# An antibody Fv against a nucleotidyltransferase domain-containing protein

A phenylalanine near the end of a helix was the landmark of this site, with small residues beside it and a cluster of arginines and aspartates on a neighboring helix. The target was a nucleotidyltransferase domain-containing protein from Gemmatimonadota, and the binder was an antibody Fv. Every structure and binding verdict here came from computation, with nothing measured in the laboratory.

Target sequence: MEAVGTGGRRNVTASAPITGIEDRLLEKLTGVFFAYSDLDSVILFGSRATGTASPRSDIDLATRGILSRRRLGRLKLDLEDLDIPQRCDVVALEKVRHEPLKRHIKAVGVTIYRRARVRDRETGQR

Starting design: VH: EVQLLESGPGLVKPSQTLSLTCTVSGGSITDASILWSWIRQHPGKGLEWIGYINPFDFRRYNPSLKSRVAMSVDTSKNQFSLTLSSVTAADTAVYYCARFDYDDETFDIWGQGTLVTVSS VL: DIQMTQSPSSLSASVGDRVTIACRASQSIDSDLNWYQQKPGKAPKLLIYAASTLQSGVPSRFSGSGSGTDFTLTISSVRPEDFATYFCQQTYGKSLTFGQGTKVDIK

Here is the predicted structure of the unmutated complex.
Amino acid sequence: MEAVGTGGRRNVTASAPITGIEDRLLEKLTGVFFAYSDLDSVILFGSRATGTASPRSDIDLATRGILSRRRLGRLKLDLEDLDIPQRCDVVALEKVRHEPLKRHIKAVGVTIYRRARVRDRETGQR
Amino acid sequence: EVQLLESGPGLVKPSQTLSLTCTVSGGSITDASILWSWIRQHPGKGLEWIGYINPFDFRRYNPSLKSRVAMSVDTSKNQFSLTLSSVTAADTAVYYCARFDYDDETFDIWGQGTLVTVSS
Amino acid sequence: DIQMTQSPSSLSASVGDRVTIACRASQSIDSDLNWYQQKPGKAPKLLIYAASTLQSGVPSRFSGSGSGTDFTLTISSVRPEDFATYFCQQTYGKSLTFGQGTKVDIK
Repeated sequence: MEAVGTGGRRNVTASAPITGIEDRLLEKLTGVFFAYSDLDSVILFGSRATGTASPRSDIDLATRGILSRRRLGRLKLDLEDLDIPQRCDVVALEKVRHEPLKRHIKAVGVTIYRRARVRDRETGQR
Repeated sequence: EVQLLESGPGLVKPSQTLSLTCTVSGGSITDASILWSWIRQHPGKGLEWIGYINPFDFRRYNPSLKSRVAMSVDTSKNQFSLTLSSVTAADTAVYYCARFDYDDETFDIWGQGTLVTVSS
Repeated sequence: DIQMTQSPSSLSASVGDRVTIACRASQSIDSDLNWYQQKPGKAPKLLIYAASTLQSGVPSRFSGSGSGTDFTLTISSVRPEDFATYFCQQTYGKSLTFGQGTKVDIK
């Protein structure tokens, strides 16, 4: 696992429940998330966050940061295009109005991706 | 400031594998929101996108080439690479590497291009 | 795949002329359309993205317009350095596709 910064993949440190998402699956998801500079974080919820999932269960994701409908739609398509058997269900946390869902995400949500913050003085990247 | 440079053989025999490498300088191949890309231009013709990749193996290939294309990233060398298998004369082209900015969805930086000729 | 068709294939213009190049998509691509300039022996250079947004450093005589299926690149007053081939390119689909190009010759 690797934090995104000016360095390589080994700079990413994250701890996610292994029972919810296997490492290879998380790596594939992270490859897509990494492409979105407007994506601040991704939170896993639903059965994979509560430990009640089967291997074929959907991957329920809540995003923070992406405000554009176009960009969120692109993210959904990029995830759908992954070579994985599971379906990803994506909601923008900022747009969730259903109170039971909000409480669920707050209570059981696991952050599986967080965009690393890089100081302004790094070389040819941000 | 960021510059891209293609390298590889200029002549490849039919049925062999074309292999090219793009070296990134003045910036990091791990820059966020970048997809590293290959585009080719057949003699006297237009541009054809081959594919793009990021350091975490997020990748997409042109469907017409997908069965023959592989791409990879070597972060330790700041390079990304293309292989195209089973080449024919139809694969003769100038090959460009390019940076695809996924935020603006633009090819904003291009290499100089390298001619690859497929001939007996 | 989304097919991009440019017209004309080539044109000649005198310095100071207004030049217009058309690009048509085989389906609606909203405003997800870029324009590139390529001079002989050189790589393409980005001019315009998102149909009408001028890339930094590109002269204001270049402009883009259109949405949906029909797009236009305009050079308001052609200069000698504008001799080049121009390509449109869509970013709407999963596959990225280019138009076949329009060659602009300066008399």

HC and LC mark the binder's heavy and light chains, and residues without either label belong to the target. Numbering runs sequentially along each chain instead of following an antibody scheme. Each trial made one mutation in the working design, meaning the best design up to that point.

## 1. Leucine in place of HC Phe56

HC Phe56, in CDR-H2, lay against Thr30, Gly31 and Phe34 on the target's helix. With leucine, the binder was predicted to match the working design, which stayed as it was. Leucine lost Thr30 but still covered Gly31 and Phe34, so it probably offered enough nonpolar surface in a suitable shape.

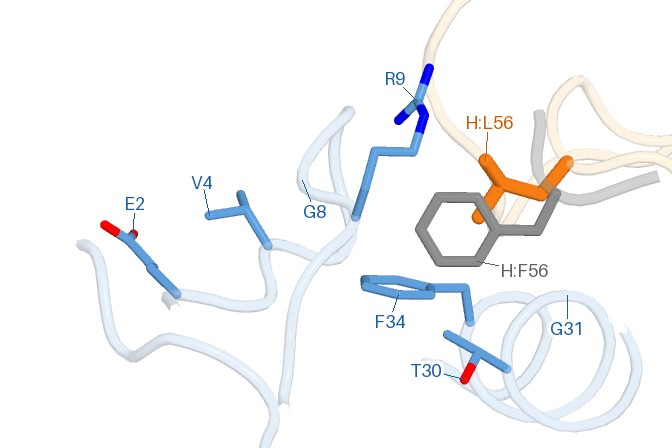
Leucine (orange) replaces HC Phe56 (gray) near the target's Thr30, Gly31 and Phe34 (blue). Dashes in these pictures mark polar contacts in a single prediction; only those that persist from model to model count as bonds in the text.

## 2. Glutamate in place of HC Phe56

This trial put a charge where the ring met Thr30, Gly31 and Phe34. Our calculations indicated that glutamate strongly disfavored complex formation, and it was dropped. No reliable pose emerged, but a carboxylate would plausibly pay heavily for giving up water against this uncharged patch.

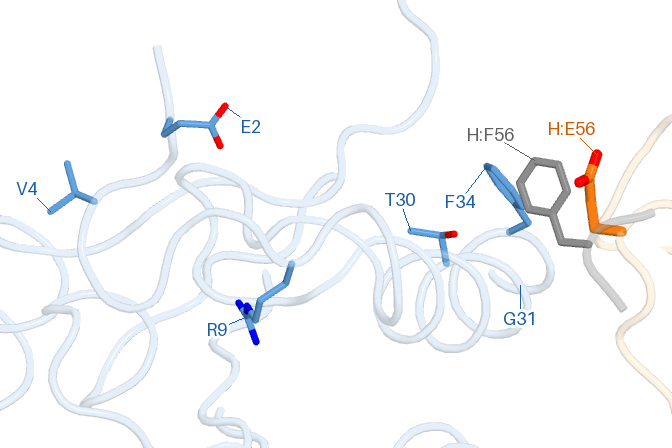
Glutamate replaces HC Phe56 near Thr30, Gly31 and Phe34.

## 3. Glycine in place of LC Asp32

LC Asp32, in CDR-L1, formed a salt bridge with Arg70. The glycine variant was a comparable predicted hit to the working design and was not adopted. Glycine only grazed Arg70, while HC Asn54 and HC Phe58 lost their contacts with Gly31. The salt bridge apparently added little, perhaps because water competed for both charges.

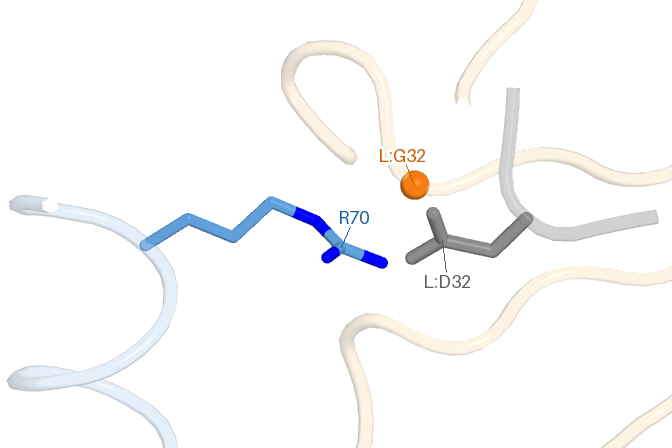
Glycine replaces LC Asp32 near Arg70.

## 4. Methionine in place of HC Phe58

HC Phe58, in CDR-H2, rested on the target's Gly31, Val32, Ala35 and Asp78. Following the change to methionine, predicted binding was reduced, so phenylalanine stayed.

Methionine kept only Ala35 and Asp78, and the pose shifted. LC Lys94 picked up Leu77, but HC Asn54 lost its hydrogen bond to the Gly31 backbone. A flexible chain probably covered these small residues less well than a flat ring.

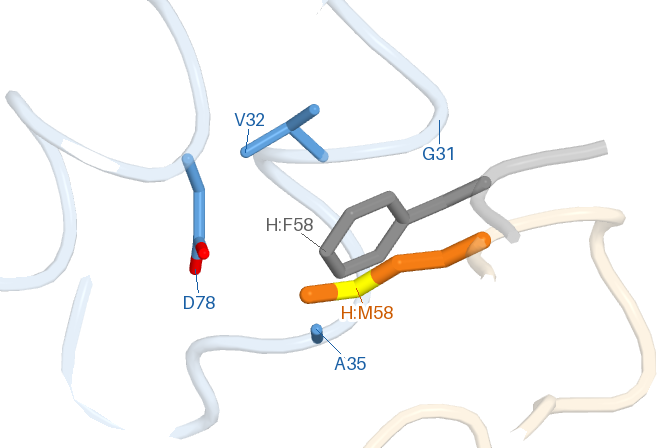
Methionine replaces HC Phe58 near the target's Gly31, Val32, Ala35 and Asp78.

## 5. Serine in place of HC Asp31

HC Asp31, in CDR-H1, made only glancing contact with Phe34. The serine variant was predicted to outperform the working design and took its place. Serine was just as marginal a partner for Phe34, so the contacts did not explain the gain. Removing a charge near a nonpolar patch may have helped.

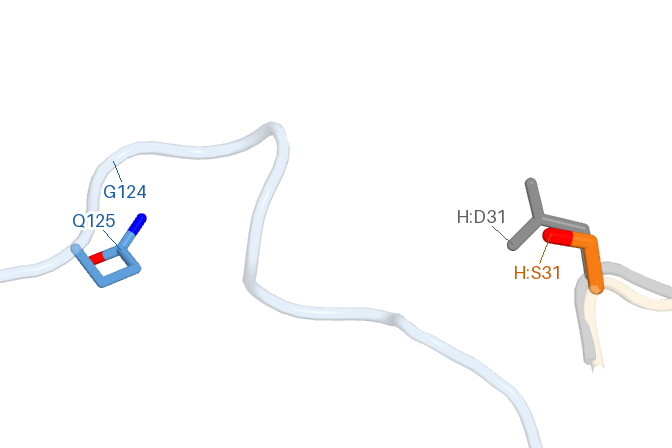
Serine replaces HC Asp31, with the target's Gly124 and Gln125 drawn.

## 6. Asparagine in place of HC Phe56

In the updated working design, HC Phe56 touched Gly31 and Phe34. Asparagine was computed to disfavor complex formation strongly and was set aside. It retained only Gly31, although HC Asp103 gained a hydrogen bond to the Ser37 backbone. The short, polar amide probably left too much of Phe34 uncovered.

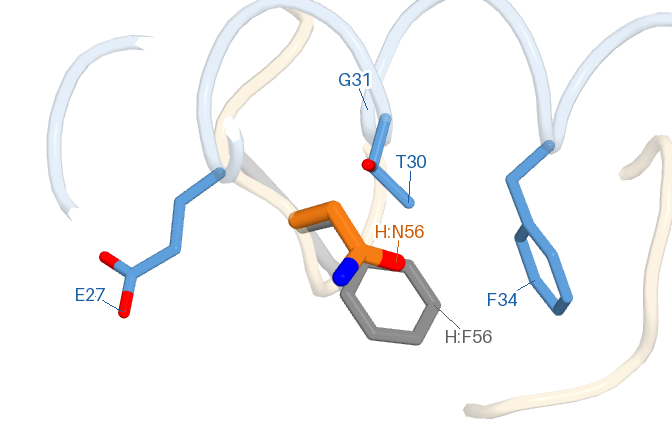
Asparagine replaces HC Phe56 near Glu27, Thr30, Gly31 and Phe34.

## 7. Valine in place of HC Ala32

HC Ala32, in CDR-H1, touched only Phe34. The binder with valine was a stronger predicted hit and became the working design. Valine kept Phe34 and also reached Ser37 and Arg115 in the target's loops. Its extra methyl groups likely filled space that alanine had left open.

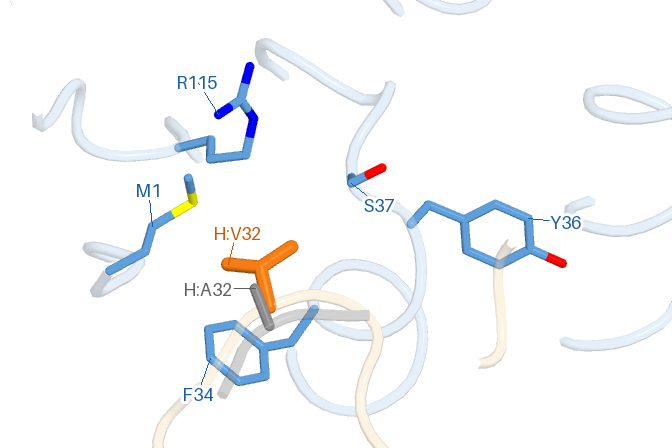
Valine replaces HC Ala32 near Phe34, Tyr36, Ser37 and Arg115.

## 8. Serine in place of HC Thr30

HC Thr30, also in CDR-H1, leaned on Phe34. Following the mutation to serine, predicted binding was essentially unaltered, and threonine was retained. Serine scarcely reached Phe34, which suggested that the threonine methyl contributed little.

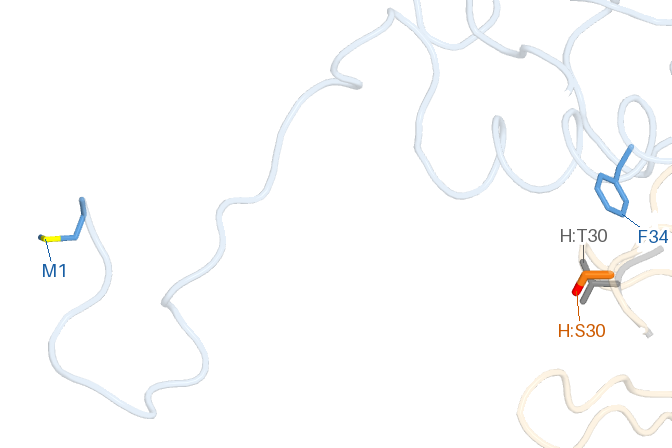
Serine replaces HC Thr30 near Met1 and Phe34.

## 9. Serine in place of HC Val32

The recently introduced HC Val32 contacted Phe34, Ser37 and Arg115. With serine, the binder was predicted to underperform the working design, so valine stayed.

Serine touched only Phe34. HC Ser33 gained a hydrogen bond to the Ser37 backbone, while HC Phe56 lost the target's Thr30. Both alanine and serine had now fallen short of valine, pointing to a preference for nonpolar bulk here.

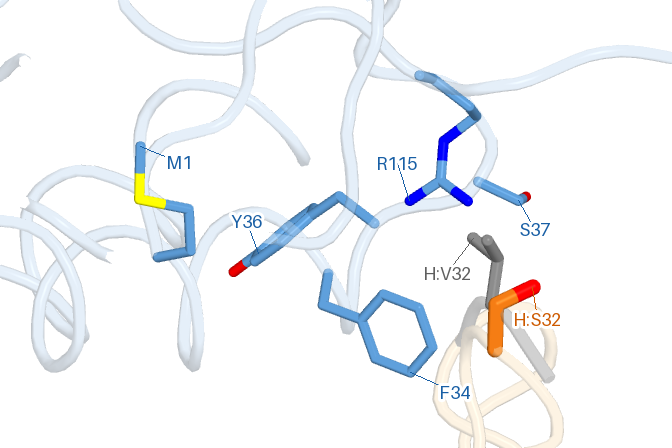
Serine replaces HC Val32 near Phe34, Tyr36, Ser37 and Arg115.

## 10. Tyrosine in place of HC Phe58

At this stage HC Phe58 covered the target's Gly31, Val32 and Ala35. Our calculations indicated that tyrosine disfavored complex formation, and it was not kept. The ring held on to Gly31 and the target's Val32 but traded Ala35 for Leu82. The added hydroxyl may have displaced it from a close, nonpolar fit.

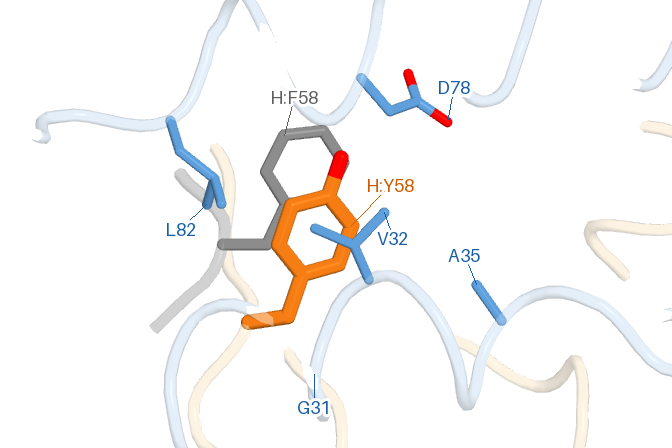
Tyrosine replaces HC Phe58 near the target's Gly31, Val32, Ala35, Asp78 and Leu82.

## 11. Isoleucine in place of HC Phe56

HC Phe56 again spanned the target's Thr30, Gly31 and Phe34. The isoleucine variant was a far weaker predicted hit and was discarded.

It could not be placed on the target with confidence, leaving no contacts to interpret. Since leucine had been tolerated, albeit in the starting design, hydrophobicity alone seemed insufficient. Isoleucine branches closer to the backbone, which may have suited the loop or the surface poorly.

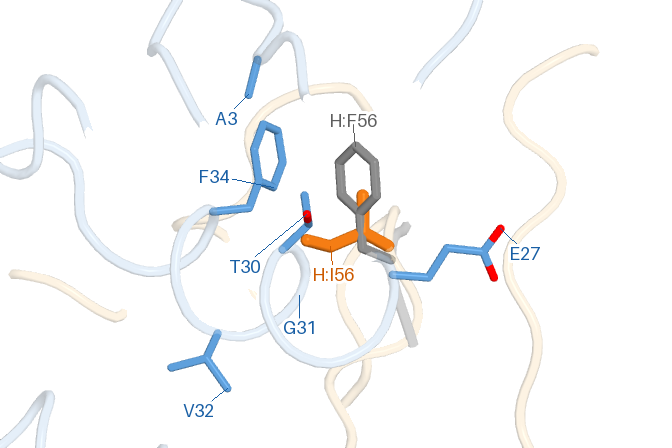
Isoleucine replaces HC Phe56 near Thr30, Gly31 and Phe34, with the variant laid onto the earlier design's pose.

## 12. Glutamine in place of HC Phe56

Here a long, neutral amide replaced the ring lying on the target's Thr30, Gly31 and Phe34. Following this mutation, predicted binding was sharply reduced, and the working design stood.

Glutamine still reached Gly31 and Phe34, and HC Ser33 gained a hydrogen bond to the Ser37 backbone. Leucine had touched the same residues at no evident cost, so polarity was the likely problem.

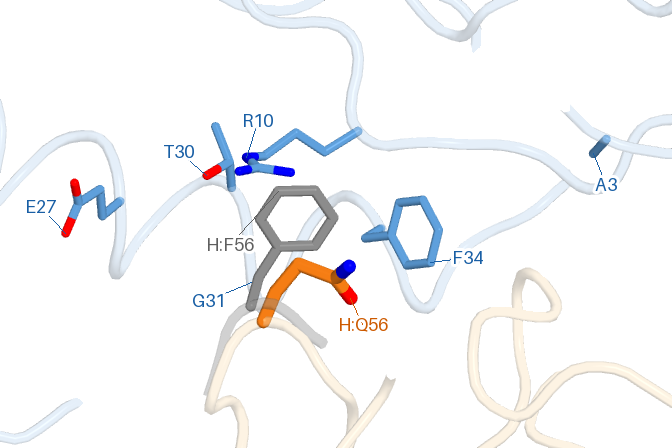
Glutamine replaces HC Phe56 near Glu27, Thr30, Gly31 and Phe34.

## 13. Alanine in place of HC Ser33

HC Ser33, in CDR-H1, shared a backbone-to-backbone hydrogen bond with Phe34. The alanine variant was predicted to perform on a par with the working design and was not carried forward. It preserved that bond and added contact with Ser37. The hydroxyl seemed dispensable, as would be expected if the main chain did the work.

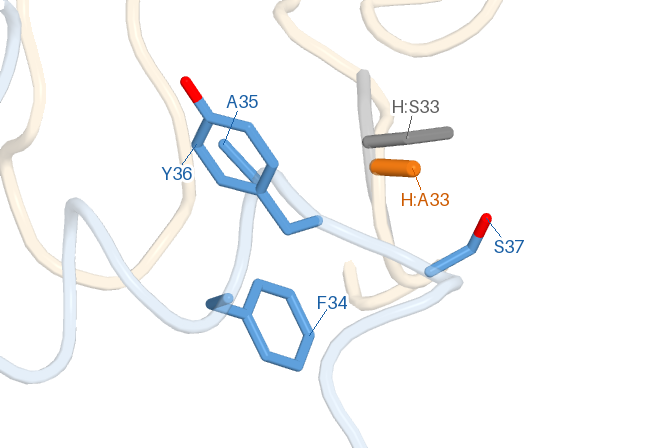
Alanine replaces HC Ser33 near Phe34, Ala35, Tyr36 and Ser37.

## 14. Phenylalanine in place of HC Tyr102

HC Tyr102, in CDR-H3, nestled against Ala35, Tyr36, Arg74 and Asp78. It hydrogen-bonded to Asp78 and, through its backbone, to Arg74. Phenylalanine was calculated to disfavor complex formation strongly, so tyrosine remained.

The ring still met Ala35, Tyr36 and Arg74, and the backbone bond survived, but all contact with Asp78 vanished. Because the mutation removed only the hydroxyl, its bond to that carboxylate was probably a key anchor.

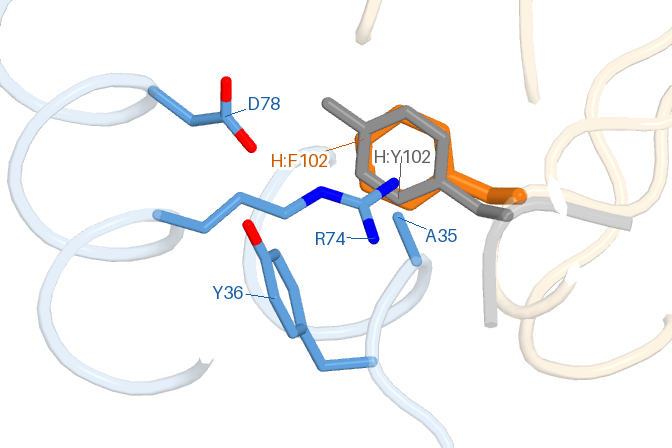
Phenylalanine replaces HC Tyr102 near Ala35, Tyr36, Arg74 and Asp78.

## 15. Alanine in place of HC Phe56

This trial trimmed the side chain covering the target's Thr30, Gly31 and Phe34 to a methyl group. The resulting binder was a much weaker predicted hit and was left behind. The modelling settled on no trustworthy pose. Alanine was presumably too small to cover the patch.

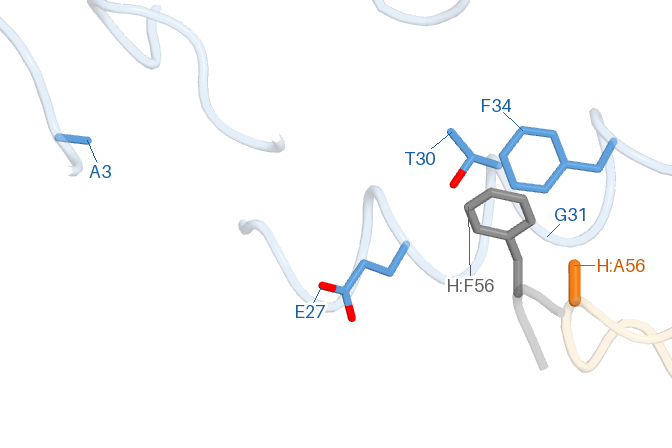
Alanine replaces HC Phe56 near Thr30, Gly31 and Phe34.

## 16. Glycine in place of HC Ser33

HC Ser33 held Phe34 through a hydrogen bond between their backbones. Following the change to glycine, predicted binding was enhanced, and this variant became the working design.

The backbone bond persisted, and LC Asp32 gained a salt bridge with Arg74, though local contacts offered no clear explanation. As alanine had made no difference, glycine's extra backbone freedom may have let the loop settle better.

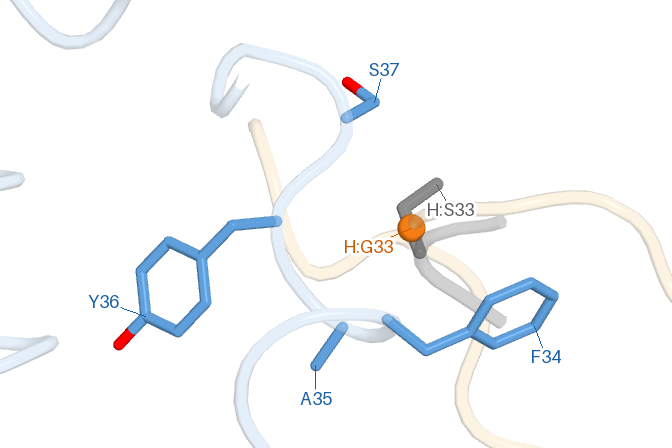
Glycine replaces HC Ser33 near Phe34, Ala35, Tyr36 and Ser37.

## What this target wanted from a binder

The best design carried serine in place of HC Asp31, valine in place of HC Ala32 and glycine in place of HC Ser33, all in CDR-H1. It had a confidently modelled interface and was predicted to bind far better than the starting design.

Final design: VH: EVQLLESGPGLVKPSQTLSLTCTVSGGSITSVGILWSWIRQHPGKGLEWIGYINPFDFRRYNPSLKSRVAMSVDTSKNQFSLTLSSVTAADTAVYYCARFDYDDETFDIWGQGTLVTVSS VL: DIQMTQSPSSLSASVGDRVTIACRASQSIDSDLNWYQQKPGKAPKLLIYAASTLQSGVPSRFSGSGSGTDFTLTISSVRPEDFATYFCQQTYGKSLTFGQGTKVDIK

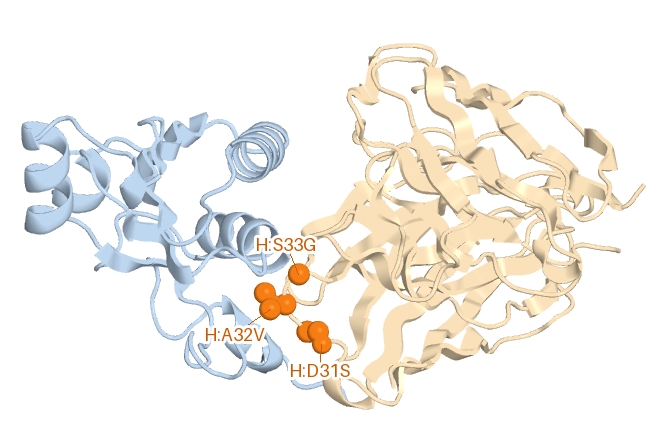
The final complex shows the target in pale blue, the binder in pale orange and the side chains that differ from the start as orange spheres.

The predictions favored well-fitted nonpolar cover for the helix bearing Phe34. That meant phenylalanine or leucine at HC 56, and phenylalanine at HC 58 over the target's Gly31, Val32 and Ala35. In CDR-H1, they favored serine over aspartate at HC 31, valine at HC 32 to reach Ser37 and Arg115, and glycine at HC 33, whose backbone bonded to Phe34. At HC 102 they strongly favored tyrosine, with its hydroxyl directed at Asp78.

Complementary charges completed the modelled interface. HC Arg60 paired with Asp78 and Asp81, LC Lys94 with Asp81, and HC Asp103 with Arg71, while HC Glu105 and LC Asp32 met Arg70 and Arg74. Of these, only LC Asp32 was mutated, in the starting design and at little predicted cost, so the value of the others remained unknown.

The predictions argued against the polar or charged side chains tried at HC 56, and against isoleucine or alanine there. They also disfavored methionine or tyrosine at HC 58, a smaller residue than valine at HC 32, and any loss of the HC Tyr102 hydroxyl.